Researcher: The target is a DUF7660 domain-containing protein from a Chitinophagaceae bacterium: MQFPDTNNINSRESFIEFIELLHADLNQNKEKWENSTLETFLETLAQYAKDIQGYYDYSTPGINADTPSWKVFADMLIGASVYE

The starting nanobody, numbered sequentially along the chain, is: QVQLVESGGGSVQAGGSLRLSCAASGKDFSHYPMGWFRQAPGKEREGVAALFPVFRSTYYADSVKGRFTVSLDNAKNTVYLQMNSLKPEDTALYYCAAAKRKVYPNFGPGAAAYWGQGTQVTVSA

Co-folded model of the target and the binder:
Amino acid sequence: MQFPDTNNINSRESFIEFIELLHADLNQNKEKWENSTLETFLETLAQYAKDIQGYYDYSTPGINADTPSWKVFADMLIGASVYE
Amino acid sequence: QVQLVESGGGSVQAGGSLRLSCAASGKDFSHYPMGWFRQAPGKEREGVAALFPVFRSTYYADSVKGRFTVSLDNAKNTVYLQMNSLKPEDTALYYCAAAKRKVYPNFGPGAAAYWGQGTQVTVSA
């Protein structure tokens, strides 16, 4: 399991490529995803979207999850795959 | 049983370098946050550097940015801390730590589930 680096996800085109890679990772590493069904993934996506600011506050102060961006959306999707 | 064993500590003069190693066993930590904390006498334990494999990102405390580099060798299940341009204020007991979950709402000392015994780093003026 290795998710794409999201630092360069800054456009619709790069986000599409990211989603394709994320889908491929699910197919290849499903057992390593904590949330590998649509139900659990969507439930957890909502929970991680609430909590992701804590990650930014620690790792990259200055990123505000309330400011929408392709990077923030991609980070939420990555977190949702493995968040417990 | 999970074990974290630090090595590489010692005494060095200001401006010198040290490389700490933390060998992990009992679990594959390649997808789990791992990092380094330190505690000087009379002070609280503080985060120094960490890896977040799921996000492919790193954290560094402001006091060590540009001087310290954290890295992971997945094949050896070992995390390293390269410490350059050491200062007397870097003197502390350095702990390796590893998380139990791949992602947390908050990262910091409370996220660590496994701790090493610590290795002393002493930097003389």
């Amino acid at each position: 399991m290795q998710f794409p680096d999201t630092n360069n996800i800054n456009s619709r085109e790069s986000f599409i490529e990211f989603i394709e890679l994320l889908h491929a990772d699910l197919n290849q590493n499903k057992e390593k995803w904590e949330n590998s069904t649509l139900e659990t993934f969507l439930e957890t996506l909502a929970q991680y979207a609430k909590d992701i600011q804590g990650y930014y506050d620690y790792s990259t102060p200055g990123i505000n999850a309330d400011t929408p961006s392709w990077k923030v959306f991609a980070d939420m999707l990555i977190g949702a795959s493995v968040y417990e | 049983q999970v074990q974290l064993v630090e090595s590489g500590g010692g005494s060095v003069q200001a401006g010198g370098s040290l490389r700490l190693s933390c060998a992990a066993s009992g679990k594959d930590f390649s997808h789990y946050p791992m990092g380094w904390f330190r505690q000087a006498p009379g002070k609280e334990r503080e985060g120094v550097a960490a890896l977040f494999p799921v996000f492919r990102s790193t954290y560094y405390a402001d006091s060590v940015k540009g001087r310290f580099t954290v890295s992971l060798d997945n094949a050896k299940n070992t995390v390293y801390l390269q410490m350059n341009s050491l200062k007397p204020e870097d003197t502390a007991l350095y702990y390796c730590a590893a998380a139990k979950r791949k992602v947390y709402p908050n990262f910091g000392p409370g996220a660590a589930a496994y701790w090493g015994q610590g290795t002393q780093v002493t930097v003389s003026a």

Modeller: All structures and effects on binding here are computed, and none has been measured.

Researcher: Binder Tyr59 in CDR2 rests on target Tyr58, and Asn106 in CDR3 grazes target Gly54. How do Tyr59 to His and Asn106 to His look for binding?

Modeller: Poor; predicted binding deteriorates sharply. No reliable pose emerges, so contacts can't explain it. The starting nanobody remains the working design.

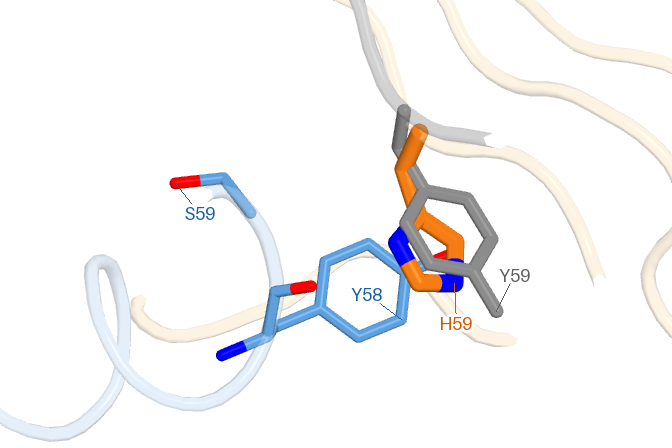
Tyr59 to His near target Tyr58 and Ser59, with old side chains gray, new ones orange and target residues blue. Throughout, dashed lines are the polar contacts of just the one model drawn; the text counts only contacts that most of the models share.

Researcher: In CDR2, Phe52 touches target Tyr55 and Tyr58, while Phe55 lies against target Tyr48, Tyr55, Asp75 and Ile78. What consequence do Phe52 to Met, Phe55 to Tyr and Tyr59 to Arg have?

Modeller: Essentially none; predicted binding is unchanged, and they aren't kept. The new tyrosine hydrogen-bonds to target Tyr48 and the Asp75 and Gly79 backbone, and Arg59 to the target's Tyr58 backbone. Met52 loses target Tyr55, so gains and losses may cancel.

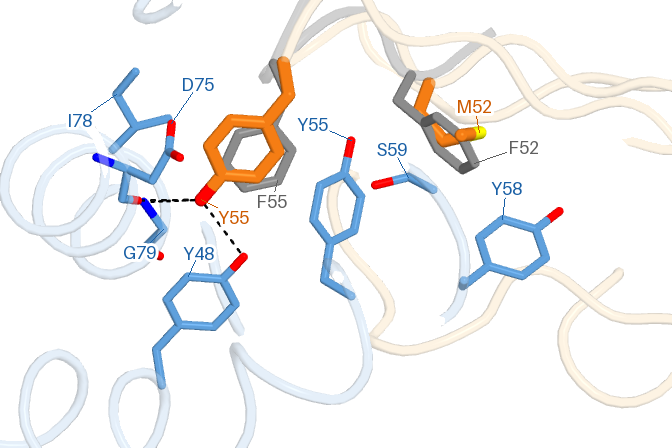
Phe55 to Tyr and Phe52 to Met among target Tyr48, Tyr55, Tyr58 and Asp75.

Researcher: Val103 in CDR3 sits against target Tyr48, Val82 and Tyr83. If I introduce Val103 to Gly with Tyr59 to Ser, does binding go down?

Modeller: No, it is predicted to go up, making this the working design. Gly103's backbone hydrogen-bonds to target Tyr48, and Ser59 to the target's Tyr58 backbone. Binder Asp28 gains a salt bridge with target Lys32, though Arg101 loses its bridge to target Glu84. Smaller residues may let the loops settle closer, but neither mutation is isolated.

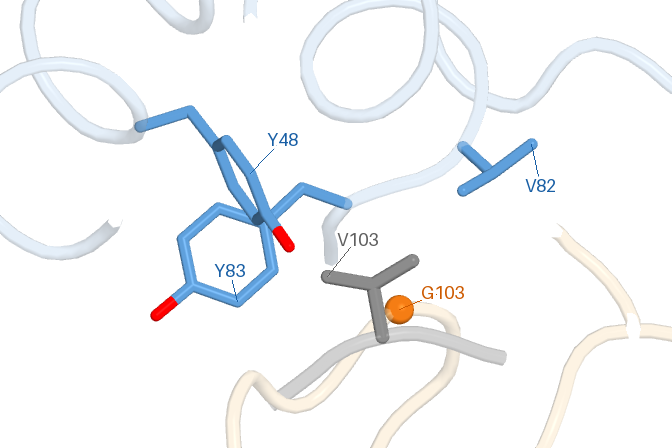
Val103 to Gly beside target Tyr48, Val82 and Tyr83.

Researcher: Tyr32 in CDR1 only brushes target Glu84. How does Tyr32 to Leu look alongside Phe52 to Leu, at the contact with target Tyr55 and Tyr58?

Modeller: Much weaker in the prediction, with no dependable pose, so both are dropped. Removing these aromatic rings might cost interface packing or internal support for the loops.

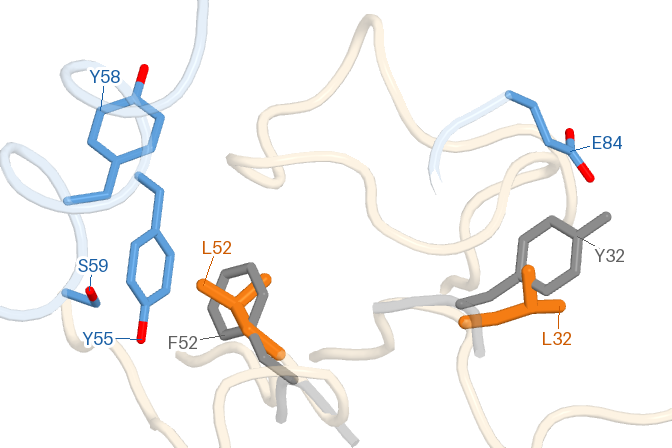
Phe52 to Leu and Tyr32 to Leu with target Tyr55, Tyr58 and Glu84.

Researcher: Arg56 in CDR2 hydrogen-bonds to target Gln2 and the Phe3 backbone, and touches Asp5. What follows from Arg56 to Gly with Ser59 to Tyr, replacing the serine bonded to target Tyr58?

Modeller: Predicted binding becomes weaker, so the working design stands. Gly56 makes no lasting contact, binder Val54 leaves target Phe3, and Tyr59 packs without serine's hydrogen bond. A looser hold on the target's N-terminus is a plausible cause.

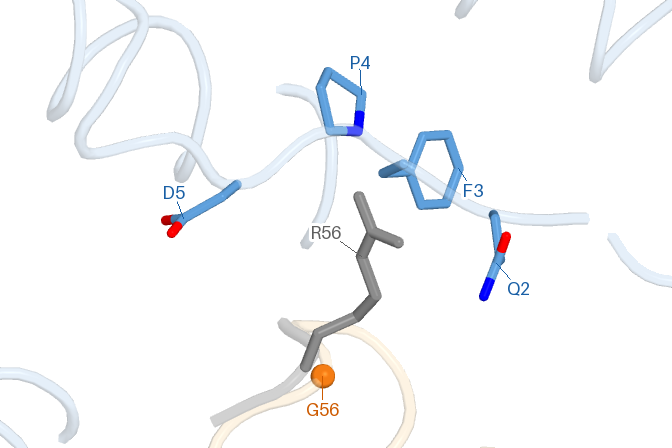
Arg56 to Gly beside target Gln2, Phe3, Pro4 and Asp5.

Researcher: Tyr104 in CDR3 just reaches target Tyr83. If I introduce Tyr104 to Ile, with Phe52 to Val against target Tyr55 and Tyr58, does binding drop?

Modeller: Yes, the predicted drop is steep, and both are discarded. Without a credible pose the cause is uncertain, though valine may be too short to replace the ring at 52.

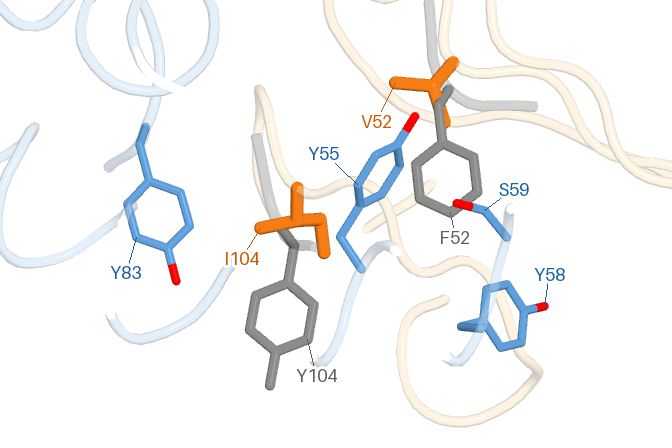
Phe52 to Val and Tyr104 to Ile near target Tyr55, Tyr58 and Tyr83.

Researcher: His31 in CDR1 touches target Phe3, Lys32 and Val82, and Arg101 in CDR3 touches target Glu84. How do His31 to Thr and Arg101 to Lys look?

Modeller: Promising; predicted binding improves, and this becomes the working design. Thr31 keeps target Phe3 and Val82, and Lys101 keeps Glu84. Binder Ser30 now hydrogen-bonds to target Lys32, perhaps because the smaller threonine makes room, though either mutation could be responsible for the gain.

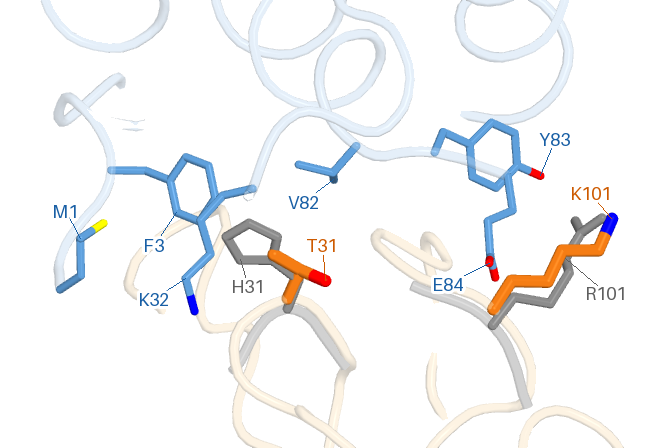
His31 to Thr and Arg101 to Lys with target Phe3, Lys32, Val82 and Glu84.

Researcher: Binder Ala50 touches target Tyr58. Lys102 in CDR3 forms a salt bridge with target Glu34 and a backbone hydrogen bond to Glu84. What do Ala50 to Trp and Lys102 to Tyr do?

Modeller: Modelled binding becomes far weaker, and neither stays. Tyr102 touches only target Val82, so losing the positive charge beside those glutamates probably hurts. Trp50 meets target Tyr58, but binder Phe52 loses it, suggesting crowding.

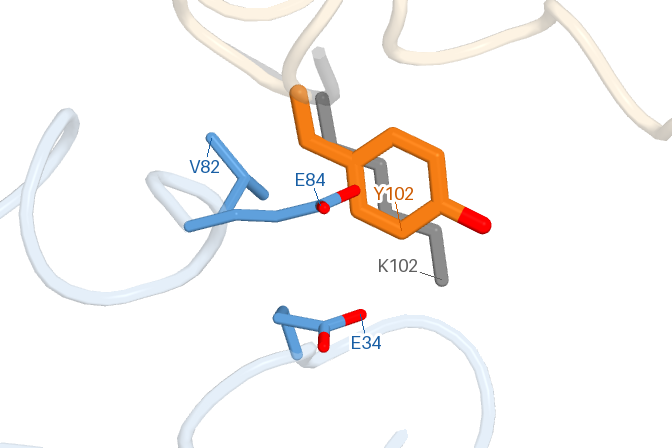
Lys102 to Tyr beside target Glu34, Val82 and Glu84.

Researcher: Pro105 in CDR3 nestles among target Tyr48, Asp51, Tyr55 and Tyr83, and binder Ser59 touches target Tyr58 and Ser59. With Pro105 to Asp and Ser59 to Tyr, does binding go down?

Modeller: Yes, by a wide predicted margin, so we set them aside. Tyr59 keeps serine's neighbors. Asp105 hydrogen-bonds to target Tyr83 but sits close to target Asp51. Charge repulsion and the loss of proline's rigidity are likely costs.

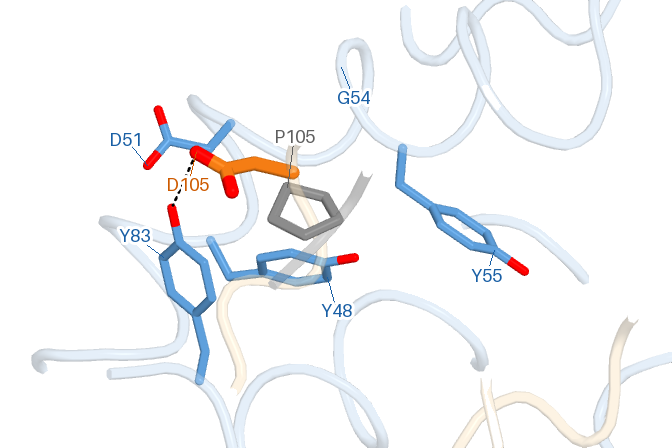
Pro105 to Asp among target Tyr48, Asp51, Tyr55 and Tyr83.

Researcher: Phe107 in CDR3 lies on target Tyr58. How does Phe107 to Leu look together with Pro105 to Phe, in that same cluster of target tyrosines?

Modeller: Very poor; computed binding falls heavily, and the working design is unchanged. Leu107 still meets target Tyr58, but Phe105 abandons proline's site and touches only Tyr58 too. The larger ring probably doesn't fit there.

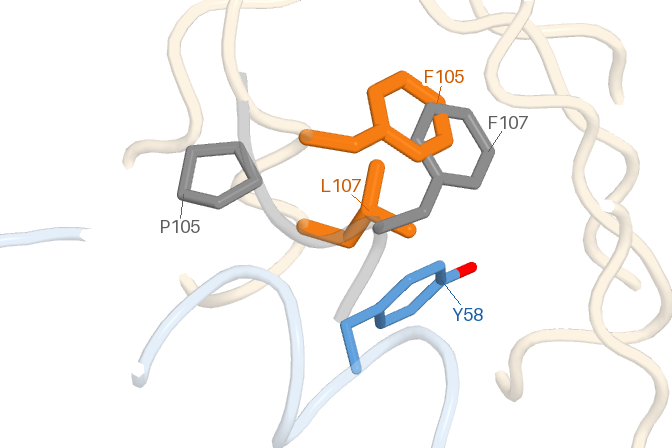
Pro105 to Phe and Phe107 to Leu near target Tyr58, with the old binder overlaid on the new pose.

Researcher: Binder Gly108 skims target Tyr58, next to Phe107's contact. What is the consequence of Phe107 to Pro and Gly108 to Asn?

Modeller: Binding is expected to be much weaker, so neither carries forward. Pro107 retains target Tyr58, Asn108 finds no stable partner, and binder Ser30 and Thr31 lose target Lys32 and Val82, respectively. Adding proline and removing glycine may distort CDR3.

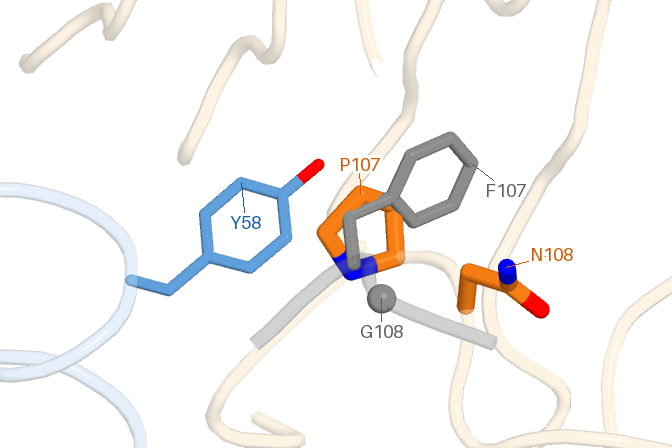
Phe107 to Pro and Gly108 to Asn beside target Tyr58.

Researcher: If I combine Tyr32 to Phe, at the fringe of target Glu84, with Phe52 to Met, on target Tyr55 and Tyr58, does binding decline?

Modeller: Yes, markedly in the prediction, and both are left behind. Met52 keeps both tyrosines, while Phe32 has no persistent contact. Met52 appeared earlier in a design with unchanged predicted binding, so suspicion falls on Tyr32's lost hydroxyl, though the contacts don't show why.

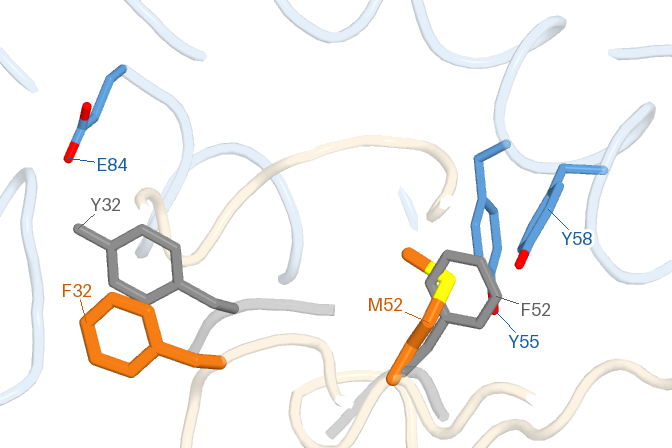
Phe52 to Met and Tyr32 to Phe with target Tyr55, Tyr58 and Glu84.

Researcher: Val54 in CDR2 touches target Phe3, Ile78 and Val82, while binder Ser59 and Phe107 both meet target Tyr58. How do Val54 to Pro, Ser59 to Tyr and Phe107 to Leu look?

Modeller: Favorable; predicted binding strengthens, giving a new working design. Pro54 keeps valine's partners and adds target Met1, and binder Phe55 reaches target Gly79. Tyr59 and Leu107 both rest on target Tyr58, with Leu107 adding a backbone hydrogen bond. Proline may stiffen CDR2 against this hydrophobic patch, but its contribution isn't isolated. Tyr59 and Leu107 both appeared in designs that fared worse, so their companions may have been the trouble.

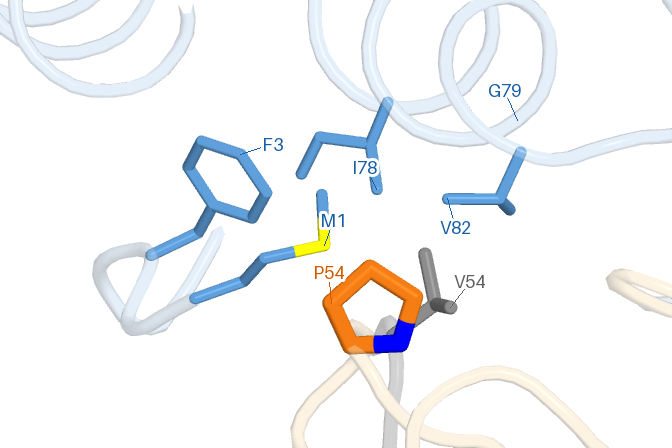
Val54 to Pro against target Met1, Phe3, Ile78 and Val82.

Researcher: Binder Lys101 now touches target Tyr83 and Glu84, and Pro105 touches target Tyr55. What effect do Lys101 to Arg and Pro105 to Arg have?

Modeller: Predicted binding weakens greatly, so we keep neither. Arg105 gains a salt bridge with target Asp75, but Arg101 hardly reaches target Glu84 and binder Pro54 loses target Ile78. Every design replacing Pro105 has fared badly, suggesting that its compact, rigid shape matters more than charge.

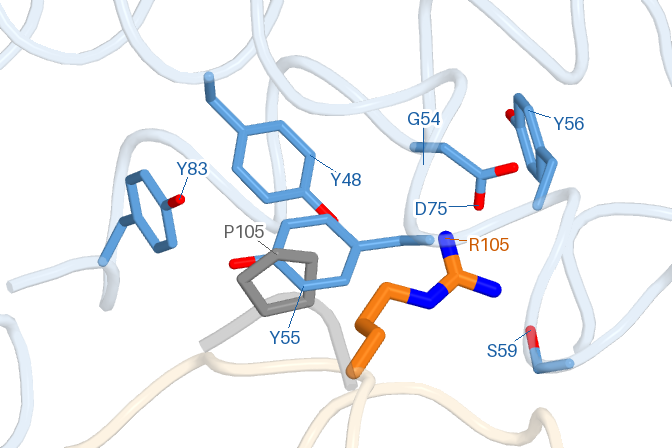
Pro105 to Arg near target Tyr55, Asp75 and Tyr83.

Researcher: Binder Thr31 rests on target Val82, and Tyr32 still brushes target Glu84. If I introduce Thr31 to Asp and Tyr32 to Arg, does binding go down?

Modeller: Yes, the computed loss is large, and the working design stays. Asp31 keeps target Val82, but Arg32 forms no steady contact, even with Glu84. Binder Asp28 and Ser30 both release target Lys32. Tyr32 may help hold CDR1 in shape, and aspartate is a poor match for a hydrophobic neighbor.

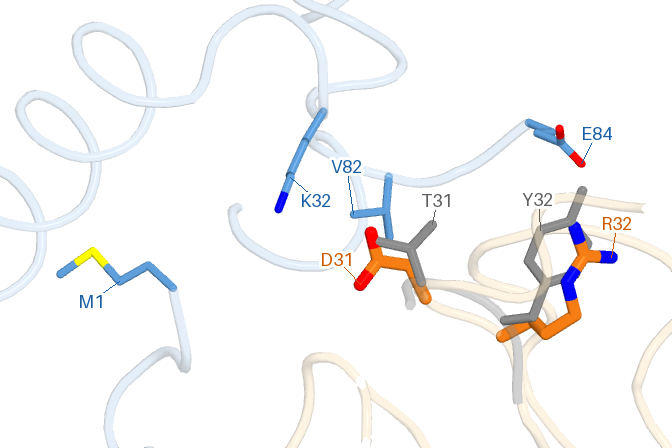
Thr31 to Asp and Tyr32 to Arg near target Lys32, Val82 and Glu84.

Researcher: Binder Lys102 holds target Glu34 and Glu84, and Leu107 holds target Tyr58. How do Lys102 to Phe and Leu107 to Ile look?

Modeller: Poor; predicted binding deteriorates severely, and both are dropped. There is no trustworthy pose to inspect, but phenylalanine, like tyrosine before it, cannot supply lysine's salt bridge. Isoleucine's share is unknown.

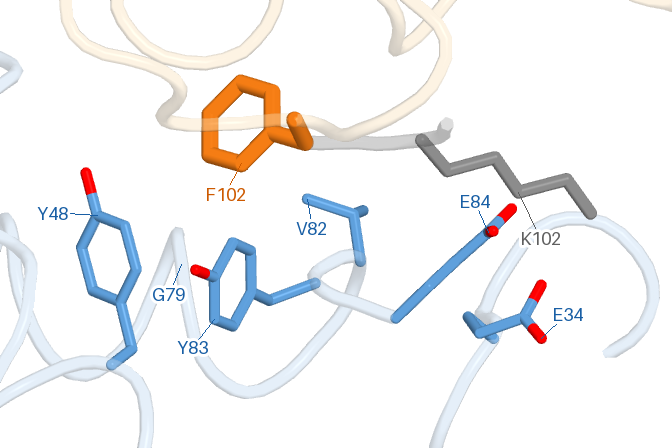
Lys102 to Phe near target Glu34, Val82 and Glu84.

Researcher: Binder Gly103 lightly touches target Tyr48, Val82 and Tyr83. What comes of Gly103 to Ile with Thr31 to Met, at the contact with target Val82?

Modeller: Binding is predicted to be far weaker, so neither is adopted. Ile103 presses against those residues and target Gly79, and Met31 shifts to target Met1 and Phe3. Binder Asp28 and Ser30 again lose target Lys32. The added bulk may push CDR1 out of place.

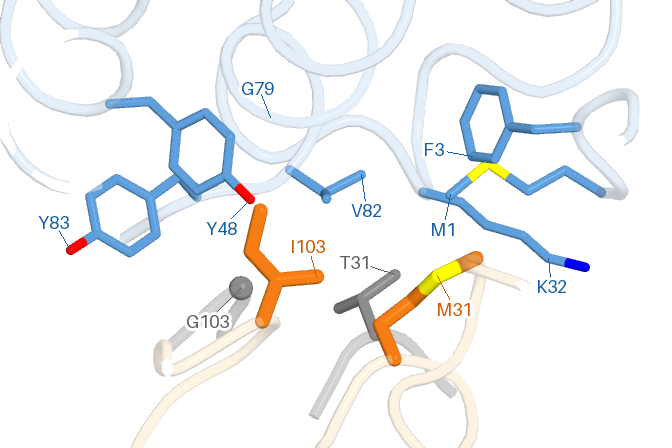
Gly103 to Ile and Thr31 to Met among target Met1, Phe3, Tyr48 and Val82.

Researcher: Which design is best overall?

Modeller: The working design, carrying His31 to Thr, Val54 to Pro, Arg101 to Lys, Val103 to Gly and Phe107 to Leu, with position 59 back at tyrosine. It has a confidently modelled interface and far better predicted binding than the start: QVQLVESGGGSVQAGGSLRLSCAASGKDFSTYPMGWFRQAPGKEREGVAALFPPFRSTYYADSVKGRFTVSLDNAKNTVYLQMNSLKPEDTALYYCAAAKKKGYPNLGPGAAAYWGQGTQVTVSA

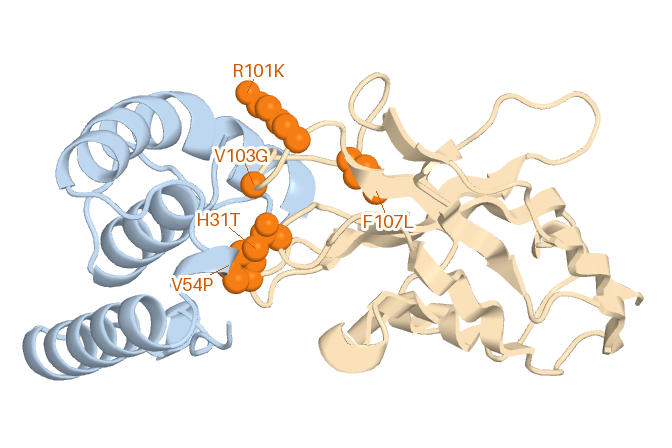
The final complex, with the target pale blue, the binder pale orange and side chains differing from the start as orange spheres.

Researcher: What does this target want from a binder?

Modeller: The predictions favor close packing on its tyrosine-rich helical surface. Binder Phe52, Phe55 and Pro105 cover target Tyr55, with Phe55 extending to Tyr48 and Ile78, while Tyr59 and Leu107 lie on target Tyr58. Compact Pro54 suits the hydrophobic patch of target Met1, Phe3, Ile78 and Val82, and small residues suit binder positions 31 and 103.

Around that core they favor polar anchors: binder Asp28 and Ser30 for target Lys32, lysines at 101 and 102 for the acidic Glu34 and Glu84 region, and long Arg56 for the target's N-terminus.

Since the mutations came in groups, single-position lessons are inferences. Still, the predictions argue against aromatics at binder 102, bulk at 103, leucine or valine at 52, and replacing Pro105 or Tyr32, even though Tyr32 scarcely meets the target.